User: The target is probable cold shock protein A from Mycobacteriales: MAQGTVKWFNAEKGFGFIAPDDGSSDVFVHYSEIQGSGFRTLEENQKVEFEIGEGAKGPQAQNVTAL
The starting design is a 94-residue minibinder: GVKTASATVTDKDGKTYTFTLEVDGDNVSVSVEPSESAIRRMFRNIAVYLVEEFGDDLESVREILDDMKDYAERKGDEIFYGIYLVLYKFFFLQ

Modelled complex:
Amino acid sequence: MAQGTVKWFNAEKGFGFIAPDDGSSDVFVHYSEIQGSGFRTLEENQKVEFEIGEGAKGPQAQNVTAL
Amino acid sequence: GVKTASATVTDKDGKTYTFTLEVDGDNVSVSVEPSESAIRRMFRNIAVYLVEEFGDDLESVREILDDMKDYAERKGDEIFYGIYLVLYKFFFLQ
Repeated sequence: MAQGTVKWFNAEKGFGFIAPDDGSSDVFVHYSEIQGSGFRTLEENQKVEFEIGEGAKGPQAQNVTAL
Repeated sequence: GVKTASATVTDKDGKTYTFTLEVDGDNVSVSVEPSESAIRRMFRNIAVYLVEEFGDDLESVREILDDMKDYAERKGDEIFYGIYLVLYKFFFLQ
């Protein structure tokens, strides 16, 4: 599990990037990985907890939960 | 055929980055000069997502790029702005 802050997220198109707290490279996030019910979105500067997994386009955030 | 676009930006320290996007059929290739793997990865993720998910939907591409431009300008993020520029050239200035 890693923690980070949402860098940028386009809610209409459903993707963005998370900046990990440890200063490592920004991680791509797709809206389908956002946990919870209702509309799956993230806000700029939102604190999140997530896992880094391997996706088709390289490392991606998985199981993203708002903190 | 092969479509390509390139853009160059200068950060606040005066360092220049050149972004290149090349699309050949289903193959999306990106490069960043000087080479920075984290920047290239972010660039590639955005480029592939736009081409594969929105390639024929230029209205959506424009909306995404406008949002990226607004973000980059608000934050003073020259790298993200460079990625916006090369993608804009690729989709709209060919």
How does it sit on the target?

Model: Its helices cover a strand surface rich in aromatic residues. On binder helix 1, M42, N45 and I46 meet target F17, while Y49 lies against target F15, F28 and H30. Binder F54, S60, E63 and I64 gather around target K13. Target W8 is covered by D67, M68 and Y71 from helix 2 and F80 from helix 3, with salt bridges to target K7 and E44 nearby. All structures and outcomes here are computed, and none is backed by experiment.

User: What does I46L do as a first step?

Model: I46L is expected to enhance affinity greatly, and it becomes the baseline. Isoleucine on helix 1 touches target F17, whereas leucine reaches both F15 and F17. Moving the branch farther from the backbone probably fits these rings better, and leucine also tends to suit a helix.

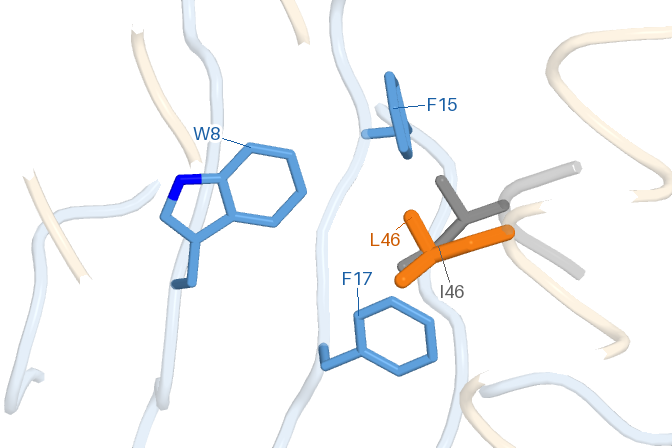
Binder edit I46L, with the old side chain in gray, the new one in orange, and target W8, F15 and F17 in blue. Here and below, any dashes link polar atoms that lie close in one sampled model; a bond that most other predictions lack is treated as absent in the text.

User: How about E53D, farther along that helix?

Model: Predicted affinity is about the same, so the baseline stays. Glutamate both rests against target K57 and forms a salt bridge with it. The shorter aspartate keeps only the bridge, suggesting that the extra packing adds little.

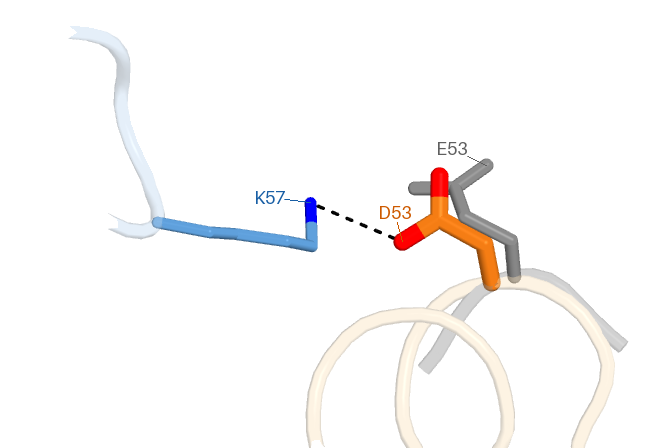
Binder edit E53D beside target K57.

User: And its neighbor, E52A?

Model: This edit is computed to be neutral and is not kept. Alanine gives up the salt bridge to target K57 and hardly reaches that residue. Binder E53 also pairs with this lysine, which may make the charge at 52 dispensable.

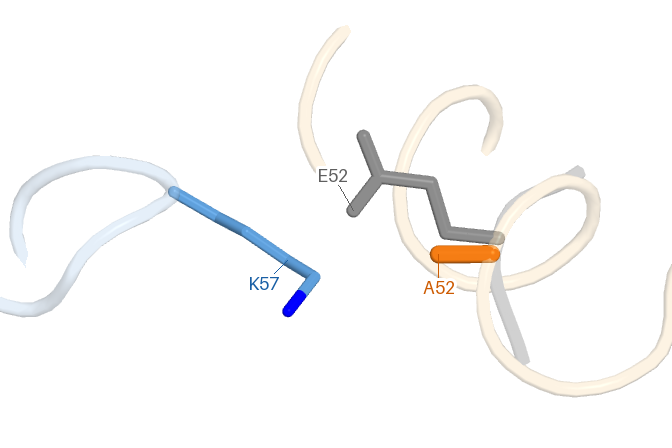
Binder edit E52A with target K57.

User: What happens with F80H on helix 3?

Model: F80H is computed to be strongly unfavorable. Phenylalanine lies against target K7 and W8, but with histidine the complex has no reliable predicted arrangement, so its contacts cannot be read. A smaller, more polar ring may be a poor partner for the tryptophan and the lysine's carbon chain.

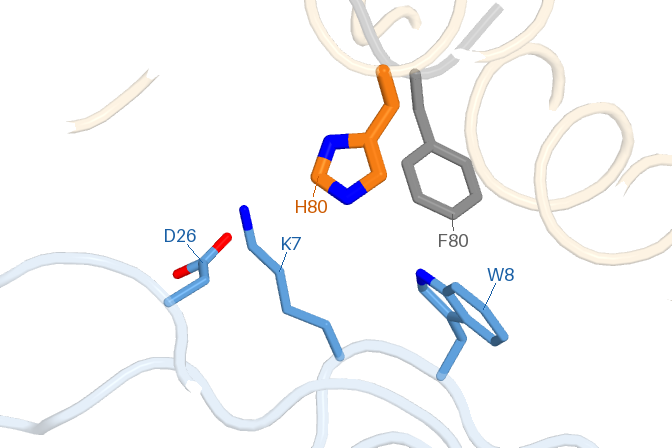
Binder edit F80H with target K7, W8 and D26.

User: What about Y71F on helix 2?

Model: Little change in affinity is expected, and the baseline keeps tyrosine. Removing the hydroxyl costs a hydrogen bond to the backbone of target K7, while the ring still contacts target K7, W8 and E44. The ring seems to supply most of what this position offers.

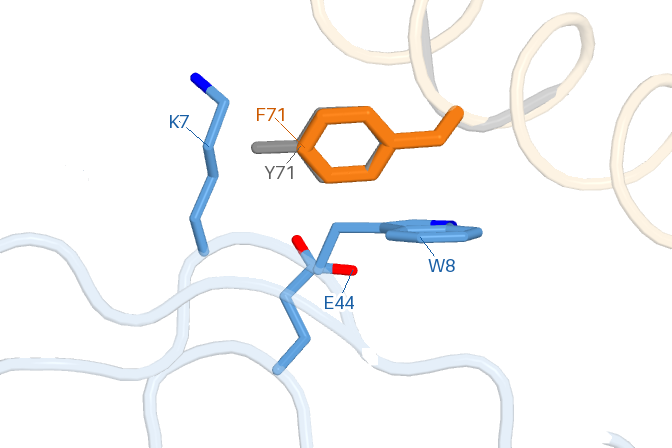
Binder edit Y71F among target K7, W8 and E44.

User: How does R41H fare?

Model: It comes out roughly neutral in the predictions and is set aside. In the baseline, this helix 1 arginine donates a hydrogen bond to target S25, which histidine only grazes. Binder S60 also stops packing against target K13. Neither loss appears to matter much here.

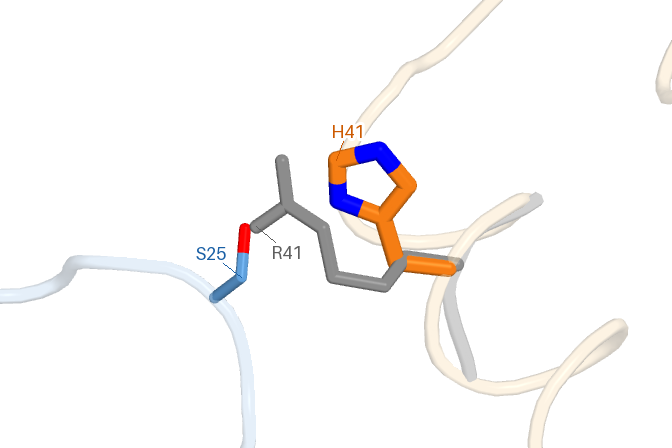
Binder edit R41H near target S25.

User: And M42E, next door?

Model: M42E is expected to reduce affinity. Methionine nestles against target K7 and F17. Glutamate keeps the F17 contact and trades the K7 packing for a salt bridge, but it also brings a negative charge close to target D26. That repulsion, along with the loss of nonpolar contact, may outweigh the new bridge.

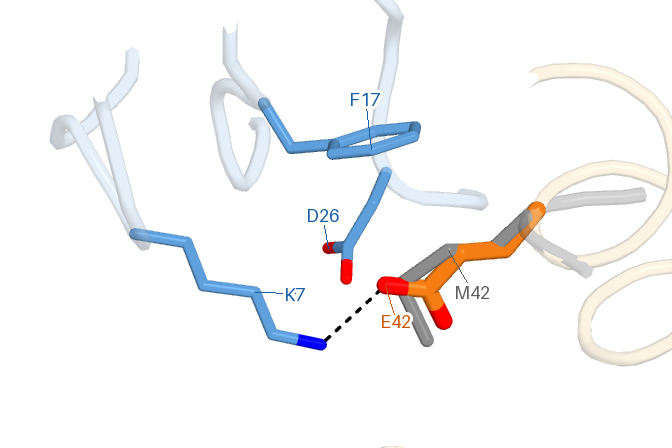
Binder edit M42E with target K7, F17 and D26.

User: What does R74K do?

Model: The swap is computed to be unfavorable. Arginine and lysine at this helix 2 position both form a salt bridge with target E44, and binder R41 gains a contact with target P59. The contacts do not explain the decline.

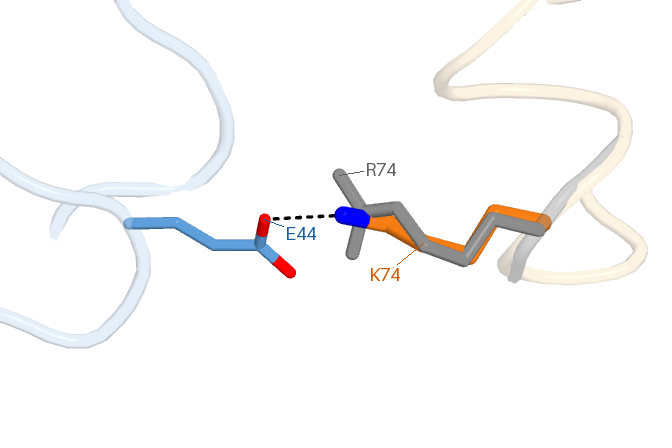
Binder edit R74K opposite target E44.

User: Back at position 80, what about F80L?

Model: A large reduction in affinity is expected. Leucine has no stable contact with the target, where phenylalanine meets K7 and W8. Binder M42 also loses target K7, and binder N45 loses target F28. Being hydrophobic is apparently insufficient, and the reach and flat face of the phenyl ring may help seat the wider interface.

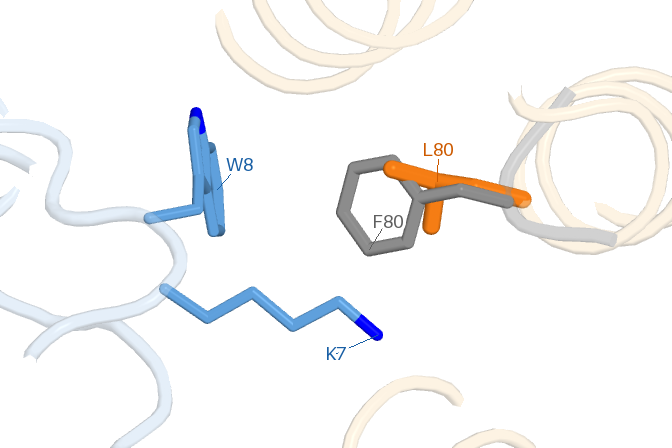
Binder edit F80L with target K7 and W8.

User: And F80G?

Model: Glycine is computed to be highly unfavorable. It removes the side chain that meets target K7 and W8, and the binder can no longer be placed on the target with confidence. Loss of the phenyl ring is the likely cause, and glycine's flexibility could also loosen helix 3.

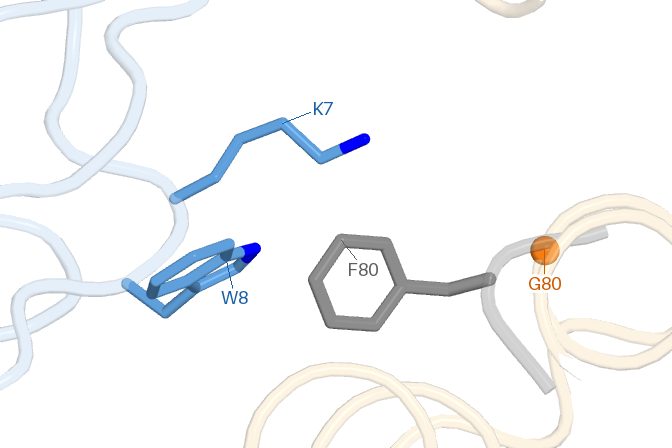
Binder edit F80G alongside target K7 and W8.

User: What comes of F54S on helix 1?

Model: This step is expected to reduce affinity. Phenylalanine leans on target K13, while serine makes no lasting target contact. Elsewhere, binder L46 and I64 gain contact with target W8, and binder Y49 gains a hydrogen bond to the K13 backbone. However, binder E63 stops packing on K13, and target K57 loses its packing with E52 and its salt bridge with E53. The gains seem too small to offset these losses.

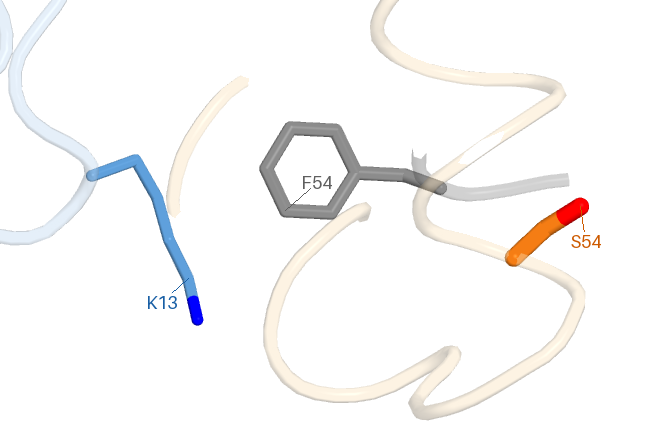
Binder edit F54S near target K13.

User: How about S60Y on helix 2?

Model: S60Y is computed to be very unfavorable. Serine touches target K13 and hydrogen-bonds to it. Tyrosine still touches the lysine, but the hydrogen bond disappears, as does the contact between binder F54 and K13. The bulky ring probably disrupts a snug arrangement around that lysine.

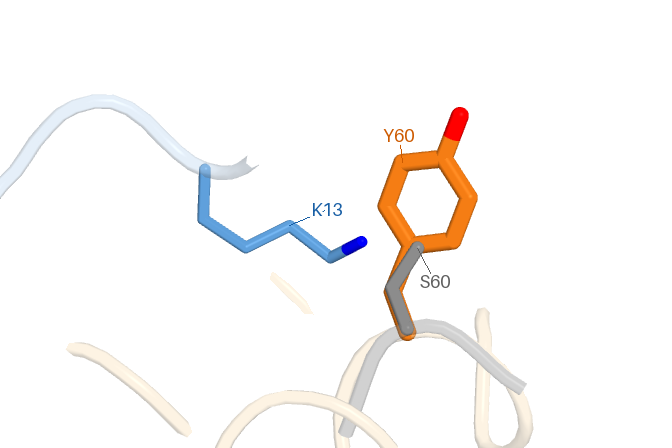
Binder edit S60Y beside target K13.

User: What does N45M do?

Model: N45M is expected to enhance affinity, and it joins I46L in the baseline. Methionine keeps asparagine's contacts with target F17 and F28 and extends to target K57 and G58. Binder R44 gains a hydrogen bond to the K57 backbone, although binder L46 loses target F15 and binder E52 stops packing on K57. A longer, nonpolar side chain on helix 1 plausibly suits this aromatic patch better than an amide.

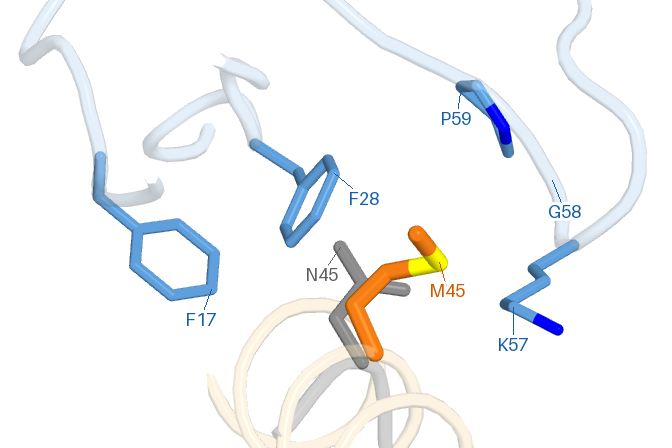
Binder edit N45M with target F17, F28, K57, G58 and P59.

User: And R41N on that baseline?

Model: Affinity is expected to stay about level, so arginine remains. Asparagine preserves the hydrogen bond to target S25. Together with the histidine result, this suggests that position 41 needs neither arginine's length nor its charge.

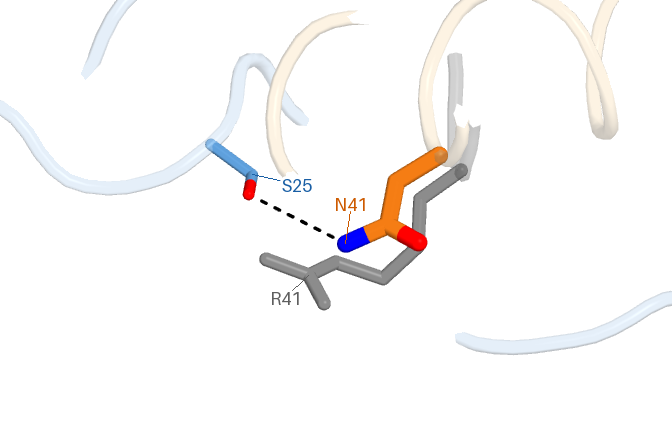
Binder edit R41N with target S25.

User: What about M42Y?

Model: Tyrosine here is computed to be unfavorable. Methionine now contacts target K7, F17 and D26, and tyrosine retains F17 and D26 but loses K7. Binder L46 regains target F15, while target S25 takes a hydrogen bond from the binder's A38 backbone and merely packs against R41. Both tyrosine and glutamate give up packing on K7, so that contact may be part of methionine's advantage.

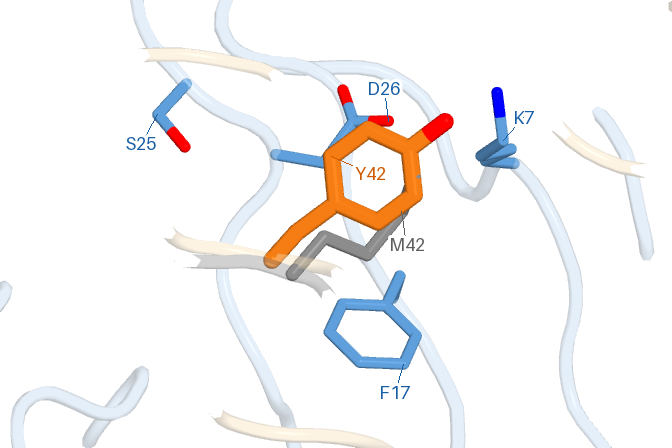
Binder edit M42Y among target K7, F17, S25 and D26.

User: How does M45A compare?

Model: Trimming to alanine is expected to reduce affinity. It reaches only target F17, giving up F28, K57 and G58. Binder L46 again packs on target F15, and binder E52 on K57, but this apparently cannot replace methionine's reach across the patch.

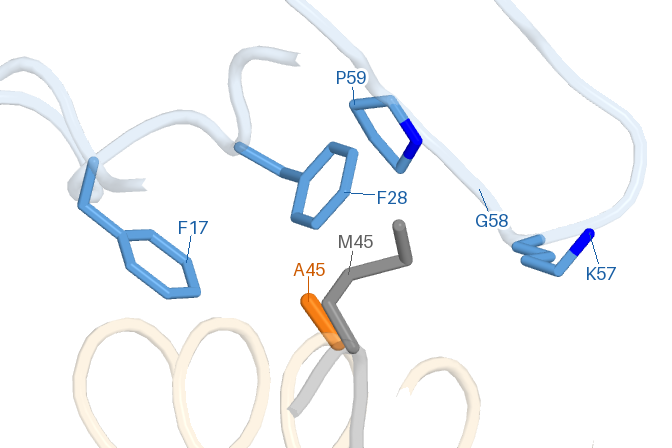
Binder edit M45A with target F17, F28, K57, G58 and P59.

User: And F54D?

Model: F54D is computed to be strongly unfavorable. Although aspartate could in principle pair with target K13, it forms no persistent target contact. Binder Y49 loses its hydrogen bond to target H30, and binder M42 and M45 lose target D26 and G58, respectively. New contacts from binder L46 to target F15 and binder E63 to target N10 do not compensate. As with serine, the likely lesson is that K13 favors a nonpolar surface at this position.

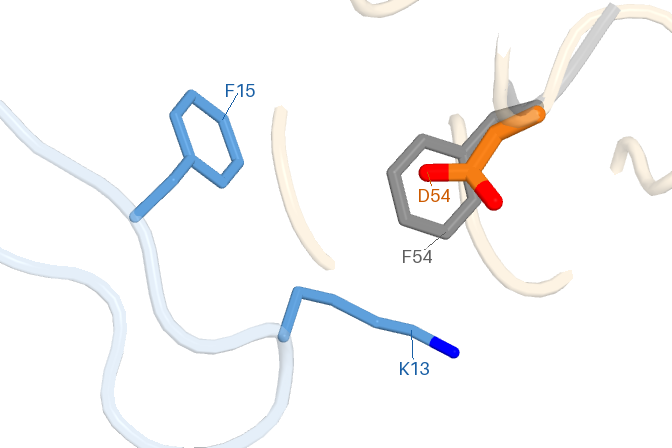
Binder edit F54D near target K13 and F15.

User: Which design is best overall?

Model: The best carries I46L and N45M: GVKTASATVTDKDGKTYTFTLEVDGDNVSVSVEPSESAIRRMFRMLAVYLVEEFGDDLESVREILDDMKDYAERKGDEIFYGIYLVLYKFFFLQ
Its interface is predicted with confidence, and the edits together are expected to enhance affinity greatly over the start.

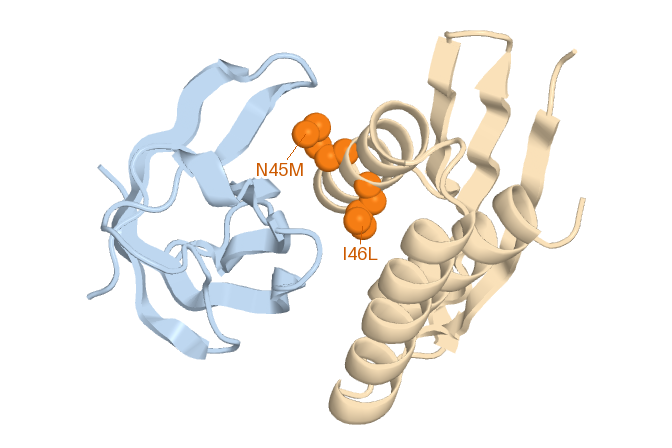
The whole final complex, with the target in pale blue, the binder in pale orange, and the side chains from I46L and N45M as orange spheres.

User: What does this target want from a binder?

Model: The predictions favor well-fitted nonpolar side chains over the target's aromatic face. On helix 1, that means leucine at 46 against target F17, methionine at 45 stretching from F17 and F28 toward K57, and methionine at 42 spanning K7 and F17. Binder Y49 covers target F15, F28 and H30, and binder D67 and M68 meet W8, though no edit tests those positions.

Around the target's lysines, the predictions favor packing as well as charge pairing: phenylalanine at binder 80 against K7 and W8, phenylalanine at 54 against K13, and a small hydrogen-bonding serine at 60 beside it. Arginine is preferred to lysine at binder 74, opposite target E44, for reasons that remain unclear.

Binder positions 41, 52 and 53 and the hydroxyl of Y71 appear tolerant of the single edits tried. The predictions argue against replacing the phenyl ring at 54 or 80, putting a bulky ring at 60, cutting 45 back to alanine, or placing tyrosine or a negative charge at 42, close to target D26.